Side-chain changes in a nanobody directed at a MarR-type domain

The target was an HTH marR-type domain-containing protein from Myxococcota.

Target sequence: MSSRPDAAESLGPALAFLERLWALNHALEQLSGQMAKRLGVTAQQRLIIRCVGKFPGVPAGQLASLLHLDPGTISASLARLEAKGLIERKRDQKDQRRTWLGLTDAGRALDCSTPGTVECAVEALLAGTHVSDIEATARVLSSLRAHLEQQLEP

Starting nanobody (VHH), numbered sequentially along the chain: QVKLQESGGGLVQPGESLTLSCAVSVRGFLIETMGWYRQAPGKQREMVASITFQGDTKYLDSVKGRFTVSRDNTKNTVKLQMNSLKPEDTAIYYCNAVAESFSTKEDYWGQGTQVTVSS

A model of the two together, with the target as the first chain:
């Protein structure tokens, strides 16, 4: 396969890939900030709300595992959501060492398809994208995660 | 990766008790259900007890009242308290975890631990 010469020198395929990833992360952060101002929750906070809604009673540690968050990050996020009145913690009546996570009425109001969210943008993308491209993208993202994890020290 | 580590098997006399323990190490998954299966020589593996993260339990009829399953969601451990053991409880006991991510739901199994109740 022949490559096209560019008007300016290319940074090479690895750096070009990283630039696309960086631009994507930037767009995610911008929309998450806009969500915080307009909806009262960041993209991550909304994802937490969606998970608690889907898995009533999910333990905080398992939520952290599911979302690939360290304990400090999930603890801080849950504290902020609790302070906003969107989630609540309950001590399990049968085993008082257990903490049960649930949505408040306000939290349940945010547990739905909502315009102006990262989820909404993803839904629009998926509706307009060929399934084979979606599947290939998922495979590449999973492979990238594995390669990055190989560089991490134990 | 999901890793399961069992402990607590051994040789006991009829009527005695054992506690099996299993620690589950995962990243990127919610452990929906944990439990114990057993397999005696020449028999098919059968479910002994299970427990969801919400605390809902199920038991094999022949062990009800004698065995108690519990889990610690902070440590991702499941325990099986086996009381009033009988020779027919002799088997290899396998820890099981049903791990769920946003895209998959899969069973994971431990190596097994031998429980022998002498006759």
């Amino acid at each position: 396969m022949s490559s096209r010469p560019d008007a300016a020198e290319s940074l090479g395929p690895a750096l070009a890939f990283l630039e696309r990833l960086w631009a994507l992360n930037h767009a995610l952060e911008q929309l998450s900030g806009q969500m915080a101002k307009r909806l009262g929750v960041t993209a991550q906070q909304r994802l937490i709300i969606r998970c608690v809604g889907k898995f009533p009673g999910v333990p905080a540690g398992q939520l952290a595992s599911l979302l690939h968050l360290d304990p400090g990050t999930i603890s801080a996020s849950l504290a902020r959501l609790e302070a906003k009145g969107l989630i609540e913690r309950k001590r399990d009546q049968k085993d008082q060492r257990r903490t049960w996570l649930g949505l408040t009425d306000a939290g349940r109001a945010l547990d739905c398809s909502t315009p102006g969210t990262v989820e909404c943008a993803v839904e629009a993308l998926l509706a307009g994208t060929h399934v084979s491209d979606i599947e290939a993208t998922a495979r590449v993202l999973s492979s990238l995660r594995a390669h990055l994890e190989q560089q991490l020290e134990p | 990766q999901v890793k399961l580590q069992e402990s607590g098997g051994g040789l006991v006399q009829p009527g005695e008790s054992l506690t099996l323990s299993c620690a589950v190490s995962v990243r990127g998954f919610l452990i929906e259900t944990m439990g114990w299966y057993r397999q005696a020589p020449g028999k098919q593996r059968e479910m002994v007890a299970s427990i969801t993260f919400q605390g809902d339990t199920k038991y094999l009829d022949s062990v009800k009242g004698r065995f108690t399953v519990s889990r610690d969601n902070t440590k991702n451990t499941v325990k099986l308290q086996m009381n009033s053991l009988k020779p027919e409880d002799t088997a290899i006991y396998y820890c099981n975890a049903v791990a769920e991510s946003f895209s998959t739901k899969e069973d994971y199994w431990g190596q097994g631990t031998q429980v022998t109740v002498s006759s």

All structures and binding effects described here were computed rather than measured.

The first design changed arginine 27 to glutamine in the binder's CDR1, where the arginine only grazed the target's Ser65 and His68. The change decreased the predicted affinity, and the starting sequence remained the parent. The variant could not be placed reliably on the target, and the arginine's marginal contacts did not explain the loss.

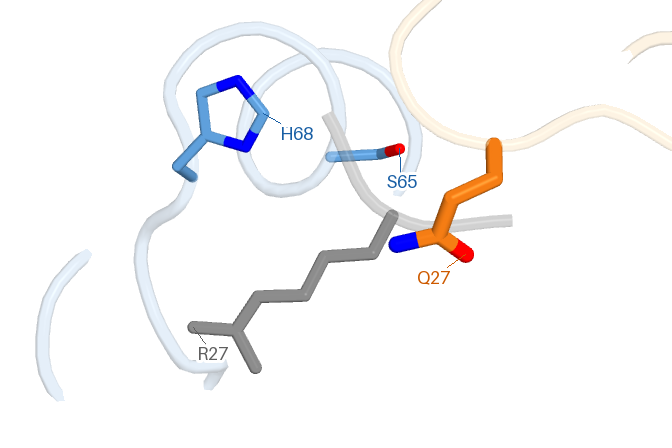
Arginine 27 to glutamine, with the old side chain in gray, the new one in orange and the target's Ser65 and His68 in blue. In every panel, a dashed line is a polar contact in that particular model; the text counts only contacts that most of the models share.

Also in CDR1, phenylalanine 29 was changed to histidine. Phe29 had made a backbone hydrogen bond to the target's Ser65. The edited binder was predicted to bind more strongly and became the parent. His29 kept the same hydrogen bond, so the contacts offered no reason for the gain.

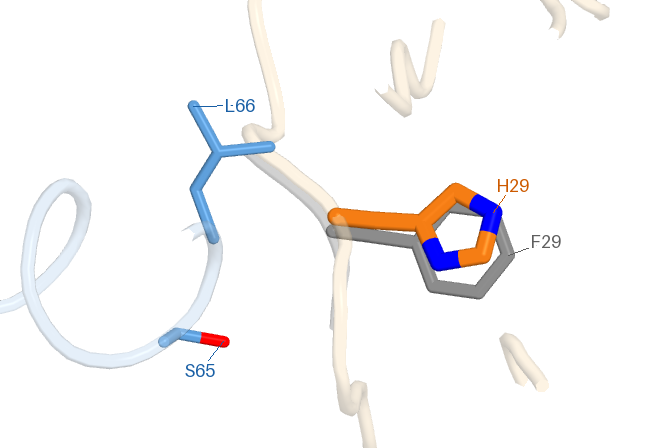
Phenylalanine 29 to histidine, beside the target's Ser65 and Leu66.

In CDR2, phenylalanine 53 was changed to leucine. The ring had rested against Phe55, Gly57, Val58 and Pro59 in a target loop. The modelled grip loosened, and the parent was kept. No dependable pose emerged, but leucine is hydrophobic without being flat, which suggested that this loop needed more than a nonpolar partner.

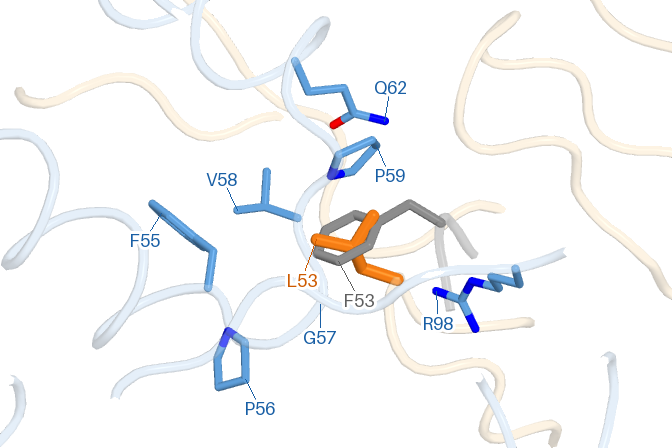
Phenylalanine 53 to leucine, with target residues Phe55 to Pro59, Gln62 and Arg98.

Changing phenylalanine 53 to tyrosine added a hydroxyl to the ring lying on that loop. This left the predicted affinity about the same, and the parent stood. Tyr53 preserved the packing and formed a hydrogen bond to the backbone of the target's Pro56. Elsewhere, the binder's Arg27 came near the like-charged target Arg145, and its Gln54 lost contact with the target's Trp100. These losses may have offset the new bond.

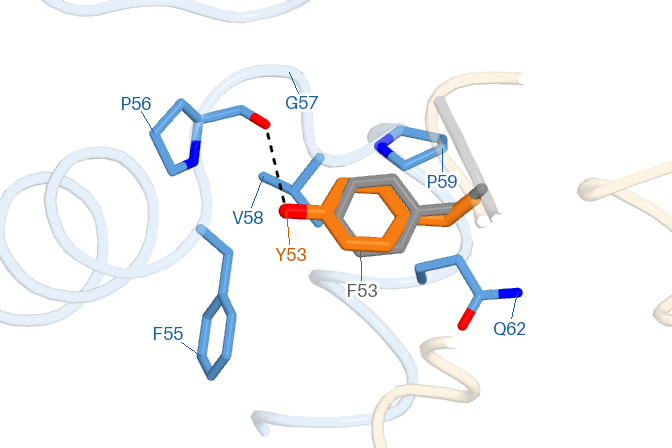
Phenylalanine 53 to tyrosine, with target residues Phe55 to Pro59 and Gln62.

Changing phenylalanine 53 to arginine replaced the same loop-bound ring with a long, charged side chain. This binder was expected to bind far less strongly and was set aside. Its position on the target was uncertain; a flexible cation was probably a poor match for the largely nonpolar surface.

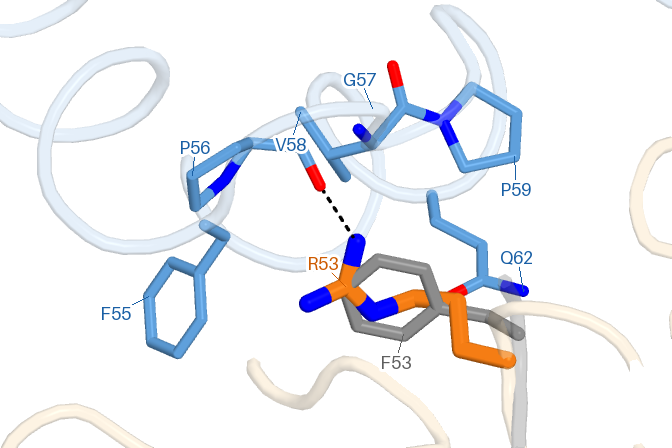
Phenylalanine 53 to arginine, near the target's Phe55 to Pro59 and Gln62.

In CDR3, glutamate 100 was changed to tryptophan. The glutamate had lain against the target's Phe55. The computed grip tightened greatly, and this design became the parent. The binder's Trp100 contacted the target's Lys54 and Leu66 as well as Phe55, while its Asp56 gained a salt bridge to the target's Lys94. The broad indole probably covered these nonpolar groups, including the lysine's hydrocarbon stem, better than a carboxylate that is costly to remove from water.

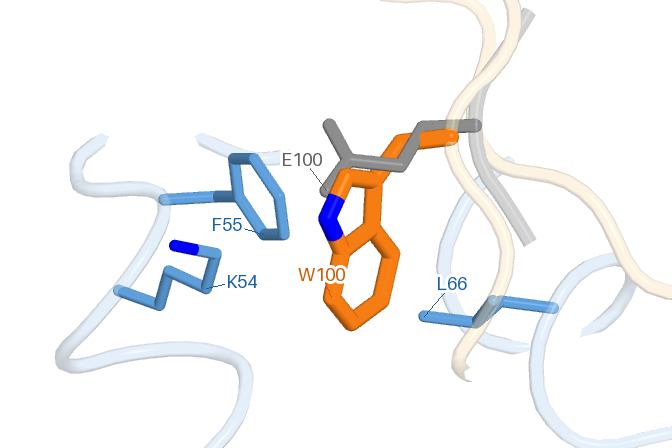
Glutamate 100 to tryptophan, with the target's Lys54, Phe55 and Leu66.

One design combined glutamine 54 to methionine, tryptophan 100 to valine and serine 101 to leucine. In CDR2, Gln54 had hydrogen-bonded to the backbone of the target's Pro56. In CDR3, Trp100 had covered Lys54, Phe55 and Leu66, and Ser101 had brushed Leu66. Together the changes sharply decreased the predicted affinity, and none was retained. The complex could not be modelled with confidence. Losing the indole or the hydrogen bond could have contributed, but the individual effects were not separable.

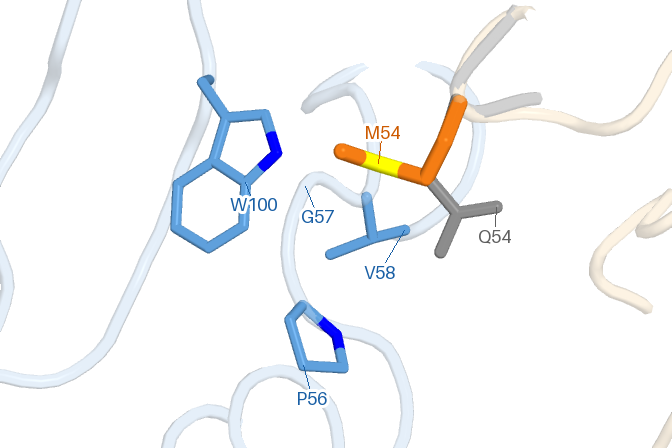
Glutamine 54 to methionine, with the variant laid onto the earlier design's pose, near the target's Pro56, Gly57, Val58 and Trp100.

Leucine 30 was then changed to glutamine. This CDR1 residue had nestled among the target's Phe55, Val58, Gln62 and Leu66. The variant was predicted to bind far less strongly, and the parent was kept. No reliable binding arrangement was found, plausibly because a polar amide was poorly accommodated among mostly hydrophobic neighbours.

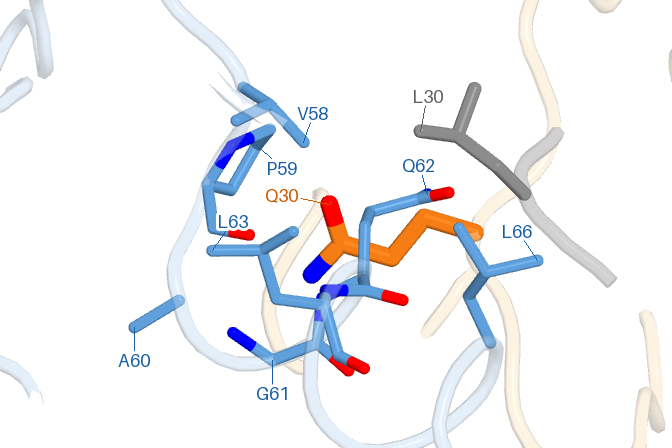
Leucine 30 to glutamine, with the variant laid onto the earlier design's pose, near the target's Val58 to Leu63 and Leu66.

Changing phenylalanine 53 to serine removed the ring from the target's Phe55, Gly57, Val58 and Pro59. The predicted grip loosened greatly, and the change was discarded. The pose was unresolved, but a small polar side chain presumably left bare the surface that phenylalanine or tyrosine had covered.

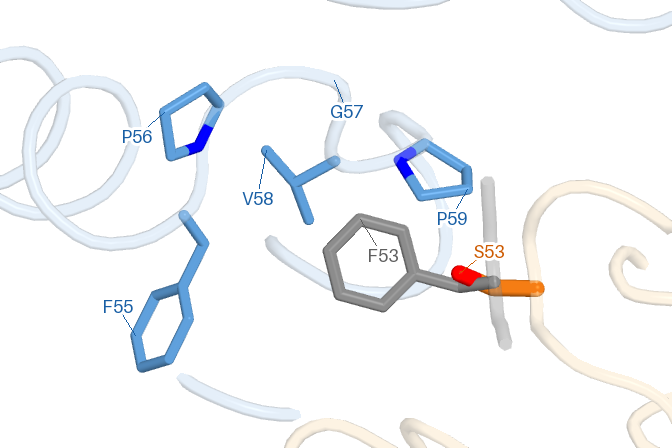
Phenylalanine 53 to serine, beside the target's Phe55 to Pro59.

In CDR3, phenylalanine 102 was changed to leucine. The ring had sat against Leu47, Cys51, Leu66 and Leu67, all helical residues of the target. The change decreased the computed affinity and was not kept. Leu102 still touched Leu66 and Leu67 but no longer reached Leu47 or Cys51, suggesting that it was too small to span this hydrophobic patch.

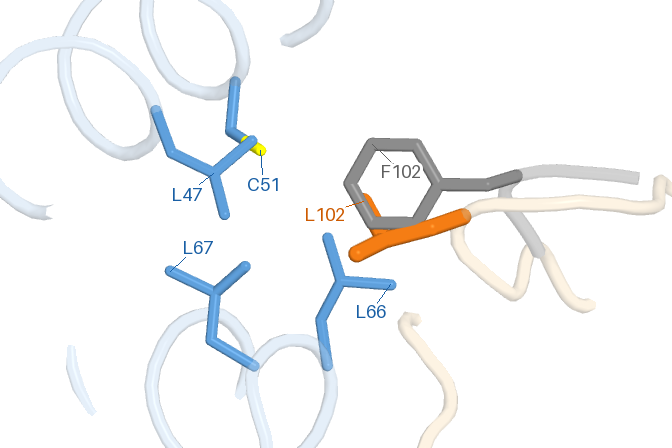
Phenylalanine 102 to leucine, with the target's Leu47, Cys51, Leu66 and Leu67.

Glutamate 32, a CDR1 residue in contact with the target's Phe55, was changed to tyrosine. The edited binder was expected to bind less strongly, so the parent remained. Tyr32 also lay against Phe55, and the binder's Val26 gained a backbone hydrogen bond to Ser65, but the salt bridge from its Asp56 to the target's Lys94 disappeared. The ring found no new partner, and the lost negative charge may have mattered.

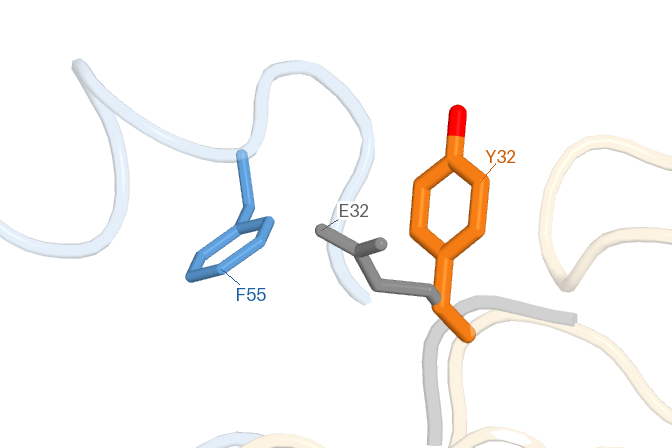
Glutamate 32 to tyrosine, beside the target's Phe55.

Arginine 27, which lightly touched the target's Ser65 and His68, was next changed to leucine. The modelled grip loosened, and the arginine was retained. Leu27 only skimmed Ser65, and the bridge from Asp56 to Lys94 was again absent. Both glutamine and leucine had thus fallen short of arginine, for reasons that the local contacts left unclear.

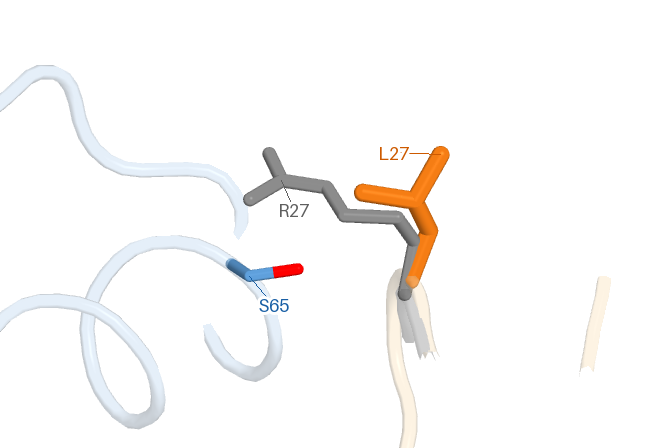
Arginine 27 to leucine, with the old binder laid onto the new pose, beside the target's Ser65.

Changing phenylalanine 53 to tryptophan enlarged the ring facing the target's Phe55, Gly57, Val58 and Pro59. This decreased the predicted affinity, and the parent was unchanged. Trp53 kept the other loop contacts but lost Gly57. The binder's His29 gained a hydrogen bond between its backbone and that of the target's Leu66, while Asp56 lost its salt bridge. Taken together, the changes at position 53 suggested that a single six-membered aromatic ring fitted the loop best.

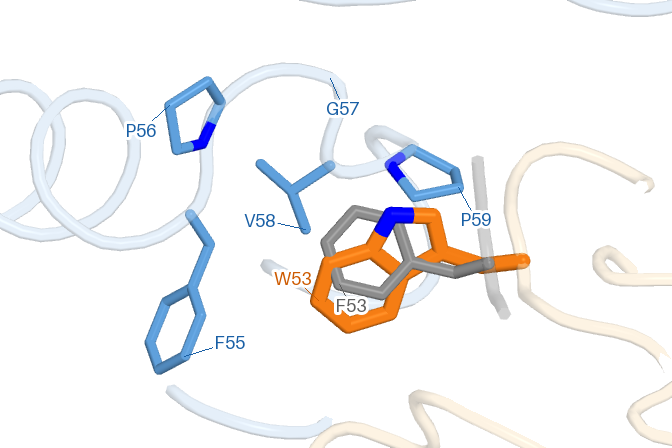
Phenylalanine 53 to tryptophan, with the target's Phe55 to Pro59.

Another design combined glycine 28 to glutamate and leucine 30 to isoleucine in CDR1 with threonine 52 to glutamate in CDR2. Gly28 had made a backbone-to-backbone hydrogen bond with the target's Ser65, Leu30 had contacted Phe55, Val58, Gln62 and Leu66, and Thr52 had no steady partner. This binder was predicted to bind more strongly and became the parent, with all three changes.

The pose shifted. Glu28 made a backbone hydrogen bond to Ser65, rested against His68 and formed a salt bridge with the target's Arg145. Ile30 kept the hydrophobic contacts but left Gln62, and Glu52 had no lasting contact. The binder's Glu32 gained a salt bridge to the target's Lys54, its Gln54 settled against Pro56, and its framework Asn73 made a backbone hydrogen bond to Gln62. Meanwhile, the binder's Ile31, Phe53 and Asp56 lost their respective contacts with Gln62, Pro59 and Lys94. The new charge pairs may have outweighed these losses, although no single change could be credited.

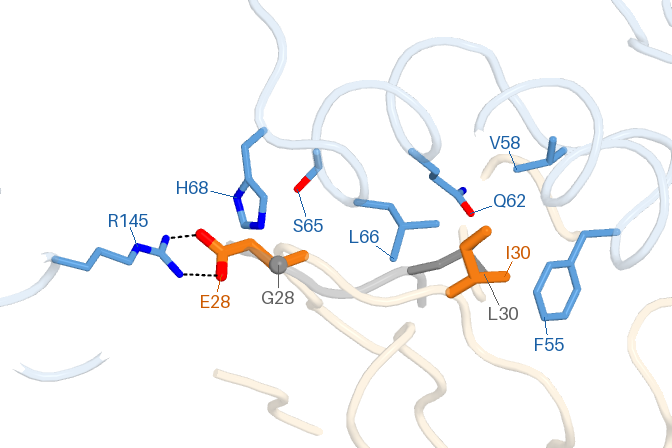
Leucine 30 to isoleucine and glycine 28 to glutamate, with the target's Phe55, Val58, Gln62, Ser65, Leu66, His68 and Arg145.

Glutamate 32, now paired with the target's Lys54 and lying against Phe55, was changed to glutamine. The predicted grip loosened greatly, and the glutamate was kept. Gln32 formed no salt bridge and scarcely reached Phe55. The binder's Ile31 regained its backbone hydrogen bond to Gln62, Asn73 traded its own bond to Gln62 for contact with Pro59, and Thr74 lost touch with the target's Arg98. Because glutamine is similar in size but neutral, the result pointed to the charge as important, in keeping with the earlier loss on introducing tyrosine.

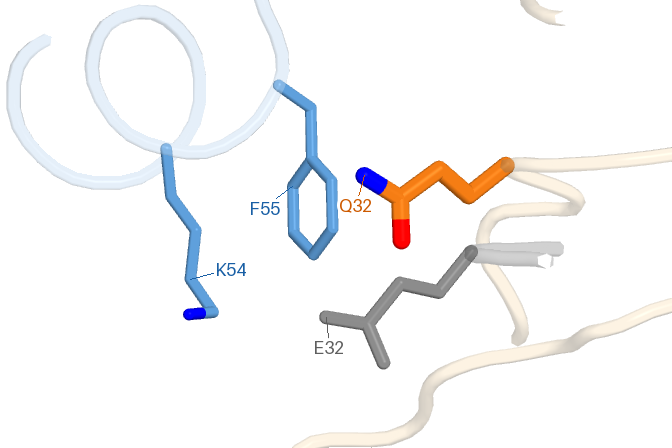
Glutamate 32 to glutamine, with the target's Lys54 and Phe55.

The best design overall carried glycine 28 to glutamate, phenylalanine 29 to histidine, leucine 30 to isoleucine, threonine 52 to glutamate and glutamate 100 to tryptophan. It was predicted to bind far more strongly than the starting nanobody, with a confidently modelled interface.

Final sequence: QVKLQESGGGLVQPGESLTLSCAVSVREHIIETMGWYRQAPGKQREMVASIEFQGDTKYLDSVKGRFTVSRDNTKNTVKLQMNSLKPEDTAIYYCNAVAWSFSTKEDYWGQGTQVTVSS

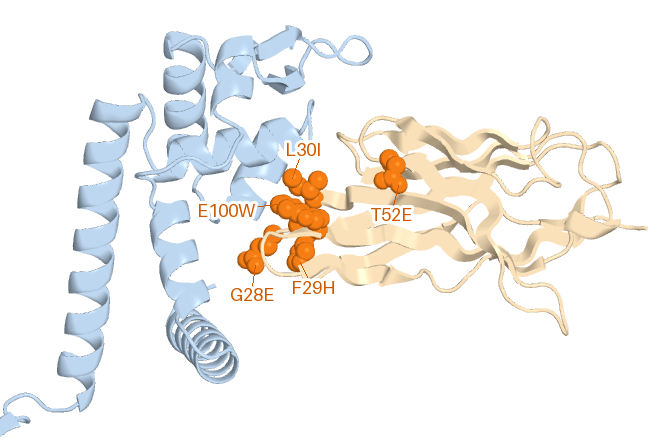
The whole final complex, with the target in pale blue, the binder in pale orange and the side chains that differ from the start as orange spheres.

For this target, the predictions favored nonpolar coverage of the surface around Phe55 and Leu66. On the binder, this meant leucine or isoleucine at position 30, phenylalanine or tyrosine at 53 against the Phe55 to Val58 loop, tryptophan at 100, and phenylalanine at 102 to reach Leu47 and Cys51. They also favored glutamate at 32 opposite the target's Lys54 and, less certainly because it was never tested alone, glutamate at 28 opposite Arg145. Arginine at 27 and histidine at 29 were preferred without a clear structural reason. The changes to avoid, by these predictions, were a polar side chain at 30, a small, aliphatic, charged or oversized one at 53, a smaller one at 102, and loss of the negative charge at 32.